Editing a nanobody against a Caudoviricetes membrane lipoprotein

The target is a membrane lipoprotein from unclassified Caudoviricetes, or possibly one domain of it.

Target sequence: MMNKLLILIAALSTPAMAEPVSCDAIGQVAESIMMARQAEQPISKVMALVDGHGMSAVKPLVIEAYKRSSYSTESYQKKAIAEFRNDIELICYEGK

Starting nanobody, numbered sequentially rather than by an antibody scheme: EVQLVESGGGLVQAGGSLRLSCVASGITIKDDTMAWYRQPPGNERDWVATIFYVLTMYADSVKGRFTVSRDNAKNTLYLQMNSLEPEDTATYYCWDKDNQIWGQGTLVTVSS

Predicted starting complex, target first:
């Protein structure tokens, strides 16, 4: 469901009274989350990380990553990671 | 035996640079949340930086001066410290959050 992801990207990209979040920065977050997903790390570990660093706004991104399949081969894992990061960066650029 | 061993500390003049290393043995750190902490003389241990895969996070006091990185082939965590100030004087500790393991610490002294 793209609406929740769009709201997340818009919230993170809003330049209200804070420094704007770059699409590269959002992409790094997406990449790290999908790397954890492909390594079959528990979702609770990733959620605890984002809570511990004041990044609770990205929890919908964690959920979207964990809805995707994980793979047993390194090449498929790398493809899944790149595709997820690109999908999130695309949404980010579209909202700008 | 699971160990984190820091090295690279020493005496350096203000404005200088140091690179700290933390070599892990008995565990593989590539999937772990790894962090640097420091304990200034007579003070509590303070968070410095965290790395999780490609995501890096820093305390405000070190942003733009310090860089955390990891070499997974060497199972080693790094802290590049630039533009050092006397208030950076501390014992620096490597922390593996997943395994709850601390290193022994390495002393950094920044002189005026």
């Amino acid at each position: 469901m793209m609406n929740k992801l769009l709201i997340l990207i818009a919230a993170l990209s809003t330049p209200a009274m804070a420094e704007p979040v770059s699409c590269d920065a959002i992409g790094q977050v997406a990449e790290s989350i999908m790397m954890a997903r492909q390594a079959e790390q528990p979702i609770s570990k990733v959620m605890a990380l984002v809570d511990g660093h004041g990044m609770s706004a990205v929890k919908p991104l964690v959920i979207e990553a964990y809805k995707r399949s994980s793979y047993s081969t390194e090449s498929y894992q790398k493809k899944a990671i790149a595709e997820f990061r690109n999908d999130i960066e695309l949404i980010c650029y579209e909202g700008k | 035996e699971v160990q984190l061993v820091e090295s690279g500390g020493g005496l350096v003049q203000a404005g200088g640079s140091l690179r700290l290393s933390c070599v892990a043995s008995g565990i593989t750190i590539k999937d772990d949340t790894m962090a640097w902490y420091r304990q200034p003389p007579g003070n509590e241990r303070d968070w410095v930086a965290t790395i999780f895969y490609v995501l890096t996070m820093y305390a405000d006091s070190v942003k733009g001066r310090f860089t955390v990185s990891r070499d997974n082939a060497k199972n080693t965590l790094y802290l590049q410290m630039n533009s050092l100030e006397p208030e950076d004087t501390a014992t620096y500790y490597c922390w593996d959050k997943d395994n709850q393991i601390w290193g022994q610490g390495t002393l950094v002294t920044v002189s005026s």

All structures and binding effects described here are computed predictions, and none has been checked by experiment.

Round 1. Q: The starting nanobody is our first reference, and its Lys97, in CDR3, has no steady contact with the target. If we put phenylalanine in place of Lys97, do we lose affinity?
A: No, predicted affinity rises, and this design becomes the reference. Phe97 only grazes target His53, but binder Phe52 gains packing against target Ser32 and Val46, and binder Asp31 gains a backbone hydrogen bond to target Gln41. The benefit may come from better seating of the neighboring loops.

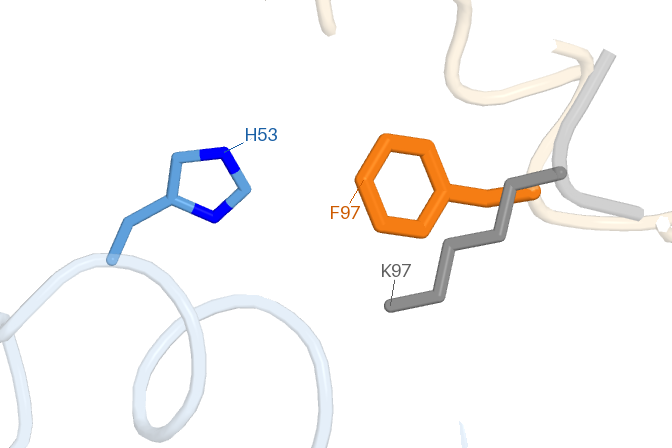
Phenylalanine in place of Lys97 near target His53, with the old side chain gray, the new one orange and the target blue. In every panel, a dashed line is a polar contact in that particular model; the text counts only contacts that most of the models share.

Round 2. Q: Binder Leu55, in CDR2, rests on target Val29 and Met55 and makes a backbone hydrogen bond to target Ser32. If the reference acquires asparagine in place of Leu55, which way does binding move?
A: Sharply downward, by prediction. The variant cannot be placed reliably on the target. Asparagine is close to leucine in size, but its polar amide probably suits these hydrophobic partners poorly.

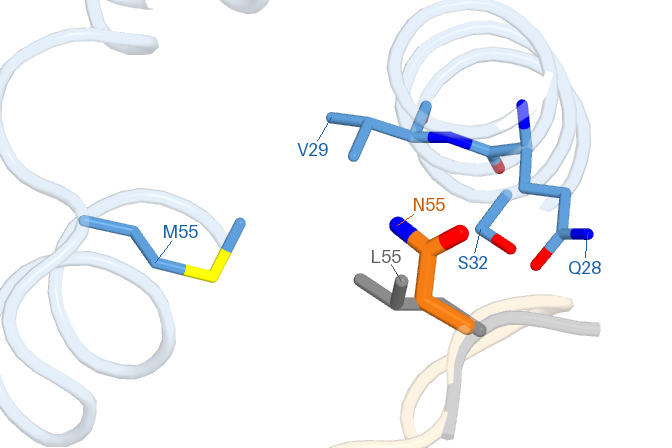
Asparagine in place of Leu55, overlaid on the reference pose, with target Gln28, Val29, Ser32 and Met55.

Round 3. Q: Binder Tyr53, in CDR2, lies against target Ser32, Met35 and Ala36 and hydrogen-bonds to Gln41, while CDR3's Asp98 forms a salt bridge with target Lys45. Where do you sort histidine in place of Tyr53 plus asparagine in place of Asp98: stronger, weaker or unchanged?
A: Predicted to be much weaker. No dependable binding pose emerges. The smaller ring may cover less of the target helix, and the neutral amide cannot form a salt bridge, but their effects cannot be separated here.

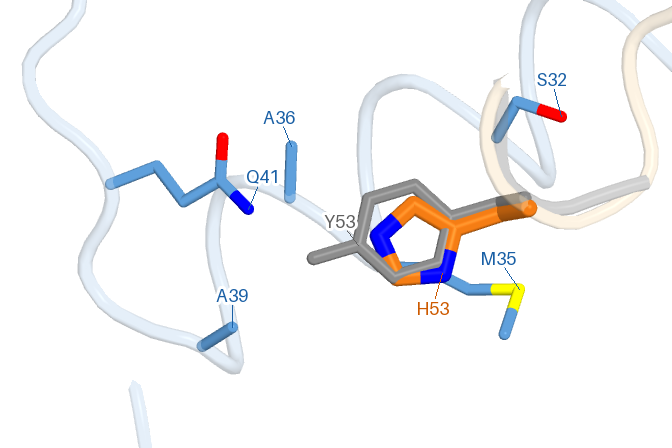
Histidine in place of Tyr53, overlaid on the reference pose, with target Ser32, Met35, Ala36 and Gln41.

Round 4. Q: Binder Asp31, in CDR1, has a backbone hydrogen bond to target Gln41. What would you expect from tyrosine in place of Asp31?
A: Expect weaker binding. Tyr31 merely brushes Gln41, and the hydrogen bond is gone. The large ring seems to find no packing that would make up for losing the small, charged aspartate.

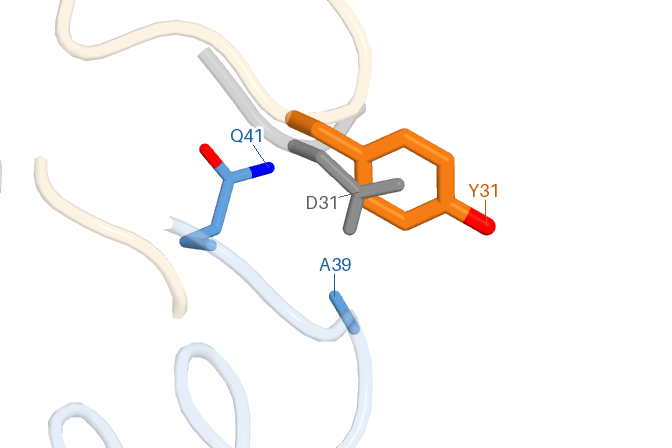
Tyrosine in place of Asp31, with target Ala39 and Gln41.

Round 5. Q: Binder Phe52, in CDR2, sits among target Ser32, Ala36, Val46 and Leu49, with a backbone hydrogen bond to Ser32. What is your call on tyrosine in place of Phe52: keep, cut or indifferent?
A: Cut; modeled binding worsens greatly. The binder's position becomes uncertain, although only a hydroxyl is added. This largely hydrophobic patch probably offers that group too little room, or no partner to replace the water it must shed.

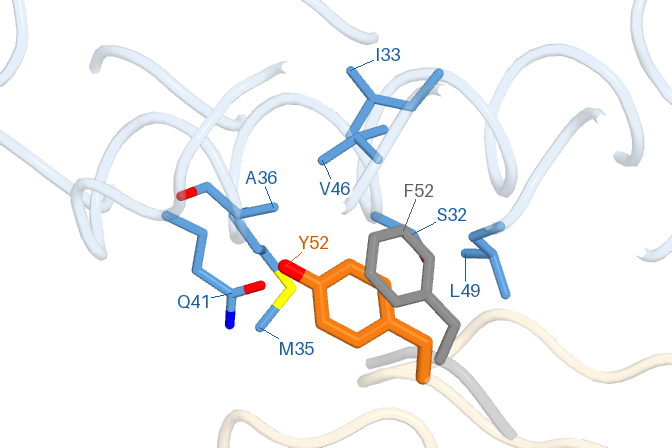
Tyrosine in place of Phe52, overlaid on the reference pose, with target Ser32, Ala36, Val46 and Leu49.

Round 6. Q: Binder Thr33, in CDR1, touches target Leu49, and binder Tyr53 meets target Ser32, Met35, Ala36 and Gln41. Would a variant with methionine in place of Thr33 and serine in place of Tyr53 bind less well than the reference?
A: Yes, it is predicted to bind far less well. There is no trustworthy pose to inspect. Serine may leave the helix uncovered and methionine may crowd Leu49, so either edit could be responsible.

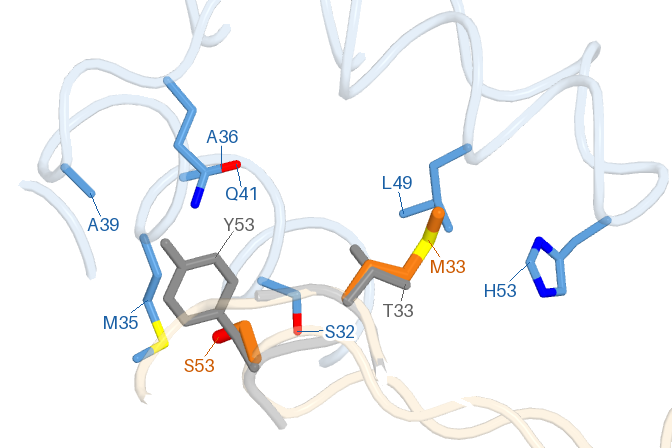
Methionine in place of Thr33 and serine in place of Tyr53, overlaid on the reference pose, with target Met35, Ala36, Gln41 and Leu49.

Round 7. Q: Binder Thr33 and Phe52 both touch target Leu49, and the ring also meets target Ser32, Ala36 and Val46. If we put serine in place of Thr33 and tyrosine in place of Phe52, do we lose affinity?
A: Yes, computed affinity falls steeply. The complex has no well-defined arrangement. Tyr52 alone does comparable harm in round 5, so we learn little about the serine except that it provides no rescue.

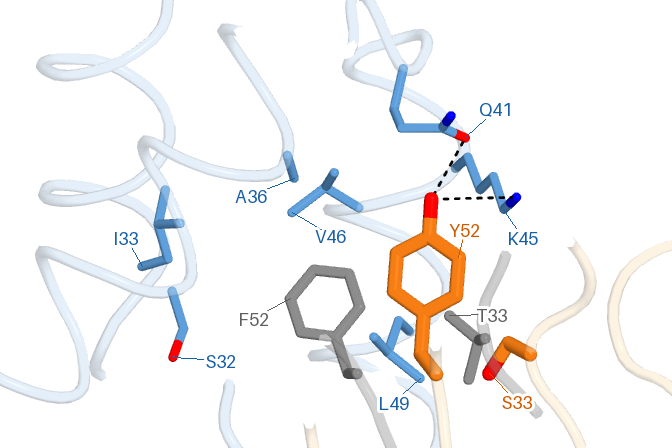
Serine in place of Thr33 and tyrosine in place of Phe52, with target Ser32, Ala36, Val46 and Leu49.

Round 8. Q: Binder Met57, in CDR2, leans on target loop residues His53 and Met55. Suppose the reference acquires asparagine in place of Met57: which direction does binding take?
A: A long way down, the prediction says. Asn57 scarcely reaches target His53, and the binder shifts. That histidine loses its packing with binder Trp47 and its hydrogen bond with binder Thr50, while binder Phe52 leaves target Val46. A short polar side chain here apparently unsettles the surrounding contacts too.

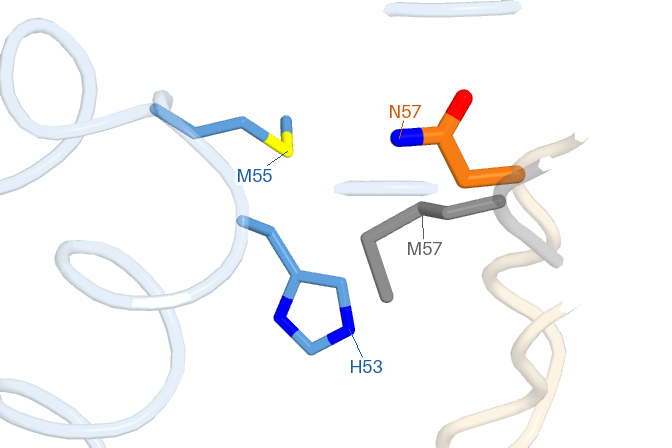
Asparagine in place of Met57, with target His53 and Met55.

Round 9. Q: Binder Leu55 fits against target Val29 and Met55, with a backbone hydrogen bond to Ser32. Which bin takes phenylalanine in place of Leu55: stronger binder, weaker binder or no change?
A: A far weaker binder, as modeled. No convincing pose is found. Since both polar asparagine and hydrophobic phenylalanine fare badly, the site probably depends on leucine's size and branched shape as well as its nonpolar surface.

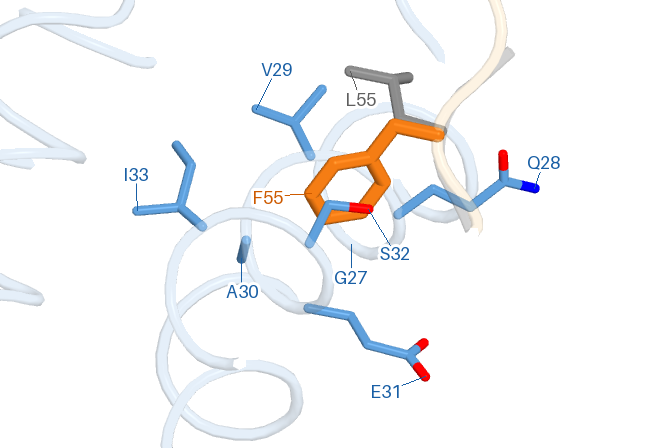
Phenylalanine in place of Leu55, overlaid on the reference pose, with target Gln28, Val29, Ser32 and Ile33.

Round 10. Q: Binder Asp31 meets target Gln41 through a backbone hydrogen bond. What should we expect with phenylalanine in place of Asp31?
A: Expect binding to weaken. Phe31 does settle against target Ala39 and makes a backbone hydrogen bond to target Lys45, so the contacts alone do not explain the decline. Both rings tried here remove a negative charge that may be useful near Lys45.

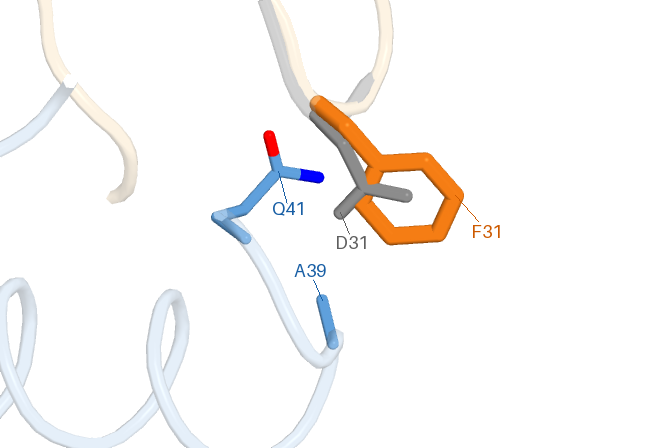
Phenylalanine in place of Asp31, with target Ala39 and Gln41.

Round 11. Q: Binder Phe52 contacts target Ser32, Ala36, Val46 and Leu49, and binder Asp98 pairs with target Lys45. Keep, cut or indifferent: tyrosine in place of Phe52 together with glutamate in place of Asp98?
A: Cut; predicted binding is much worse. The pose is too uncertain to read. Glutamate keeps the charge and adds length, but any effect it has is hidden, because the tyrosine is damaging enough by itself.

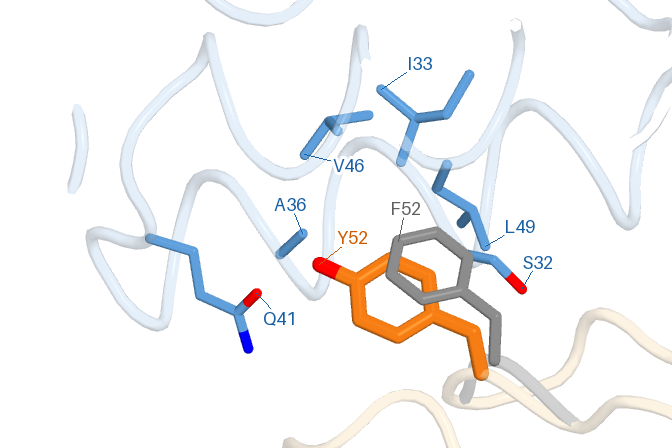
Tyrosine in place of Phe52, overlaid on the reference pose, with target Ile33, Ala36, Val46 and Leu49.

Round 12. Q: Binder Thr50, in CDR2, both touches and hydrogen-bonds to target His53. Would a design with valine in place of Thr50 bind less well than the reference?
A: Yes, much less well in the prediction. Val50 still touches the histidine, but the hydrogen bond disappears, as does the backbone bond between binder Asp31 and target Gln41. Valine has nearly threonine's shape, with a methyl replacing the hydroxyl, which suggests that the hydroxyl's bond matters greatly.

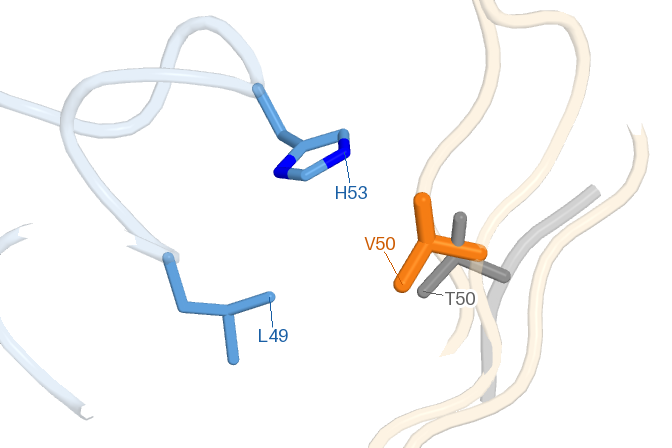
Valine in place of Thr50, with target Leu49 and His53.

Round 13. Q: Binder Tyr53 covers target Ser32, Met35 and Ala36 and hydrogen-bonds to Gln41. If we put valine in place of Tyr53, does it cost affinity?
A: Yes, modeled affinity drops heavily. The variant has no reliable placement. Valine is hydrophobic, but probably too short to span a turn of the target helix as the broad tyrosine ring does.

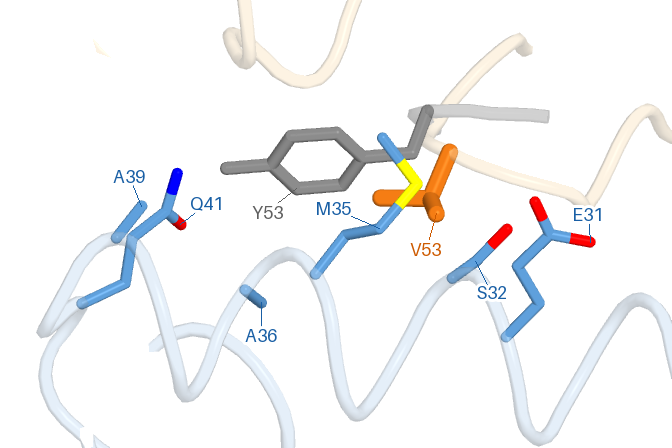
Valine in place of Tyr53, overlaid on the reference pose, with target Ser32, Met35, Ala36 and Gln41.

Round 14. Q: Binder Gln100, in CDR3, makes no consistent contact with the target. If the reference takes on glutamate in place of Gln100, where does binding go?
A: Upward, by prediction, and this design becomes the reference. Glu100 has no steady partner either. Binder Phe97 now rests against target His53, while binder Asp31 loses its bond to target Gln41 and binder Phe52 loses touch with target Val46. These contacts give no clear explanation, though longer-range attraction to target Lys45 is possible.

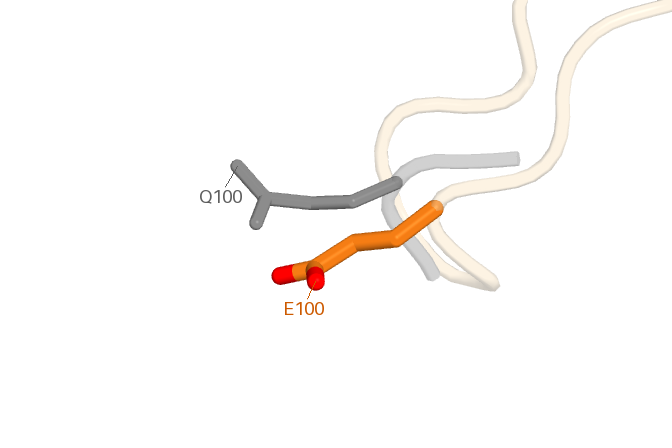
Glutamate in place of Gln100, with no target residue near enough to draw.

Round 15. Q: Binder Met57 lies against target His53 and Met55. How would you sort proline in place of Met57: stronger, weaker or unchanged?
A: Weaker, as computed. Pro57 keeps only the Met55 contact. Binder Tyr37 gains a hydrogen bond to target His53, and binder Trp47 and Leu55 gain packing against target Gly54 and Gln28, respectively. However, binder Tyr53 and Leu55 lose their hydrogen bonds to target Gln41 and Ser32, and binder Val54 parts from target Glu31. The losses along CDR2 seem to outweigh the gains.

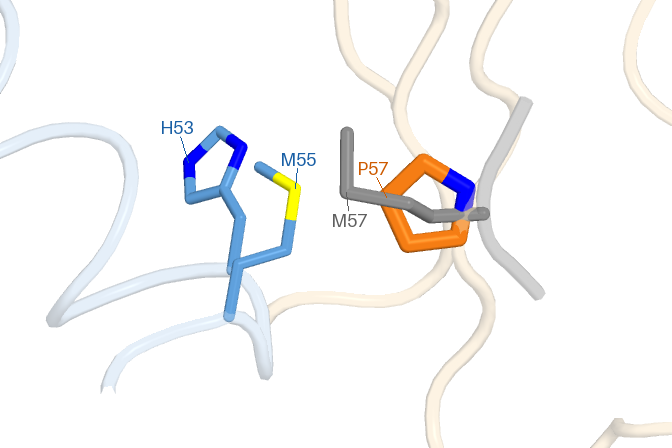
Proline in place of Met57, with target His53 and Met55.

Round 16. Q: Binder Thr33 touches target Leu49, and binder Phe52 now nestles among target Ser32, Ile33, Ala36 and Leu49. What would you expect from methionine in place of Thr33 with histidine in place of Phe52?
A: Expect far weaker binding. No credible pose results. The smaller, more polar ring may be a poor match for this hydrophobic patch, but neither edit is tried alone, so the methionine could also be the cause.

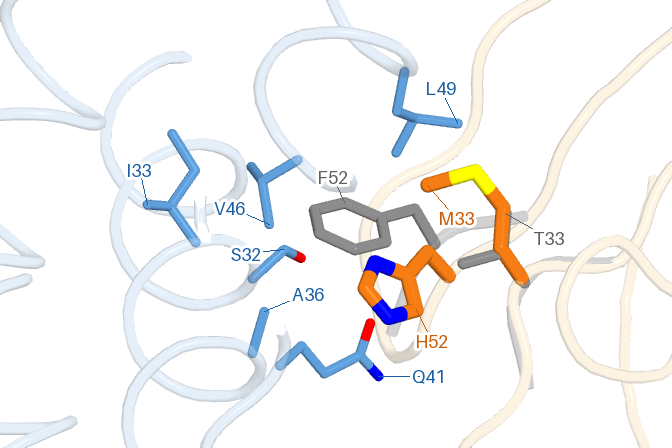
Methionine in place of Thr33 and histidine in place of Phe52, overlaid on the reference pose, with target Ser32, Ile33, Ala36 and Leu49.

Round 17. Q: Binder Tyr53 still spans target Ser32, Met35 and Ala36 and bonds to Gln41. Is glycine in place of Tyr53 a keep, a cut or a matter of indifference?
A: A cut; predicted binding deteriorates badly. Where the binder sits is left unresolved. Glycine removes the side chain and may loosen the loop, but since valine also fares badly, loss of the ring and its hydroxyl is the likelier shared cause.

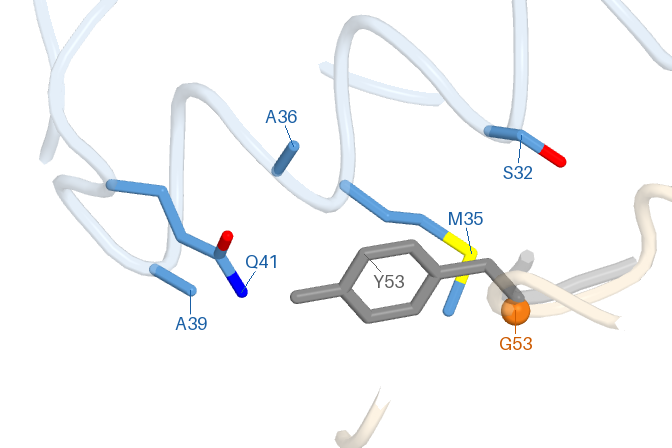
Glycine in place of Tyr53, overlaid on the reference pose, with target Ser32, Met35, Ala36 and Gln41.

Round 18. Q: Binder Leu55 contacts target Val29, Ser32 and Met55, and binder Met57 contacts target His53 and Met55. With tyrosine in place of Leu55 and valine in place of Met57, would the design bind less well than the reference?
A: Yes, modeled binding is far poorer. The pose cannot be pinned down. Tyrosine may be too bulky at position 55, as phenylalanine seems to be, although the valine's share is unknown.

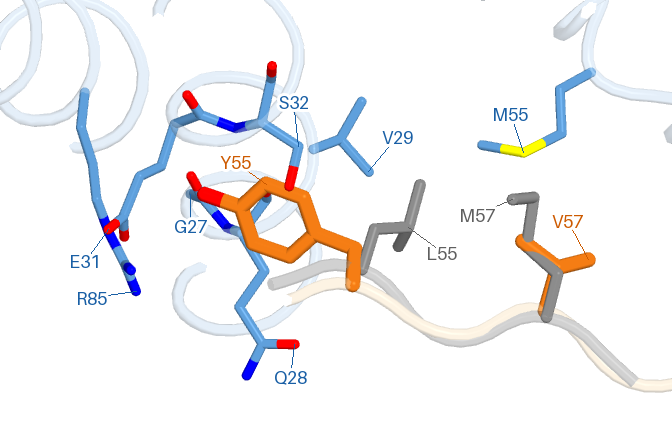
Tyrosine in place of Leu55 and valine in place of Met57, overlaid on the reference pose, with target Gln28, Val29, Ser32 and Met55.

Round 19. Q: Binder Val54, in CDR2, touches target Gln28 and Glu31 and has a backbone hydrogen bond to Ser32, while binder Met57 rests on target His53 and Met55. If we put leucine in place of Val54 and proline in place of Met57, do we lose affinity?
A: No, we gain predicted affinity, and both edits enter the reference. Leu54 keeps valine's partners, and Pro57 touches target Met55. The binder shifts, and its framework residues Tyr37 and Trp47 gain hydrogen bonds to target His53, with Tyr37 also packing against it. Binder Phe52 and Leu55 lose their backbone bonds to target Ser32, and binder Tyr53 loses its bond to target Gln41. Proline alone is unfavorable in round 15, so leucine makes the difference in this setting, perhaps by reaching far enough to hold Glu31 as the binder moves. Leucine without the proline is untested.

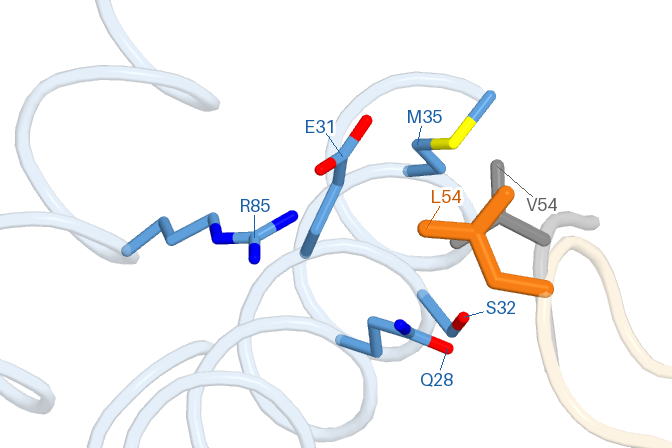
Leucine in place of Val54, with target Gln28, Glu31, Ser32, Met35 and Arg85.

The round 19 design is the best overall, with far better predicted binding than the start and a confidently modeled interface. It carries leucine in place of Val54, proline in place of Met57, phenylalanine in place of Lys97 and glutamate in place of Gln100.

Final sequence: EVQLVESGGGLVQAGGSLRLSCVASGITIKDDTMAWYRQPPGNERDWVATIFYLLTPYADSVKGRFTVSRDNAKNTLYLQMNSLEPEDTATYYCWDFDNEIWGQGTLVTVSS

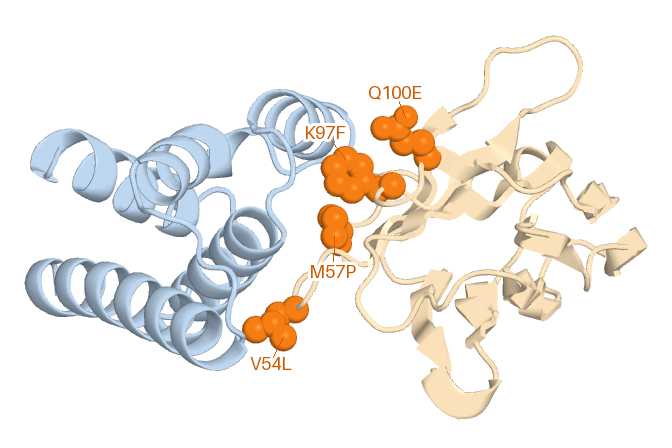
The whole final complex, with the target pale blue, the binder pale orange and the side chains that differ from the start as orange spheres.

What does this target want from a binder? The predictions favor a closely fitted CDR2 along the target helix from Gln28 to Ala36. That means phenylalanine at binder position 52 for the hydrophobic patch around target Ile33, Ala36 and Leu49, tyrosine at 53 to cover target Met35 and Ala36, and leucine at 55 against target Val29. Leucine at 54 and proline at 57 are favored as a pair.

Around target His53, the predictions favor hydrogen-bonding side chains: binder Thr50, joined in the final design by Tyr37 and Trp47. In CDR3 they favor phenylalanine at 97, which ends up against target Gln41, Lys45 and Leu49, and glutamate at 100, which ends up in a salt bridge with Lys45 while binder Asp98 bonds to target Gln41.

The same predictions argue against an added hydroxyl at binder position 52, small residues at 53, asparagine or an aromatic ring at 55, asparagine at 57, loss of the hydroxyl at 50, and aromatic rings in place of Asp31.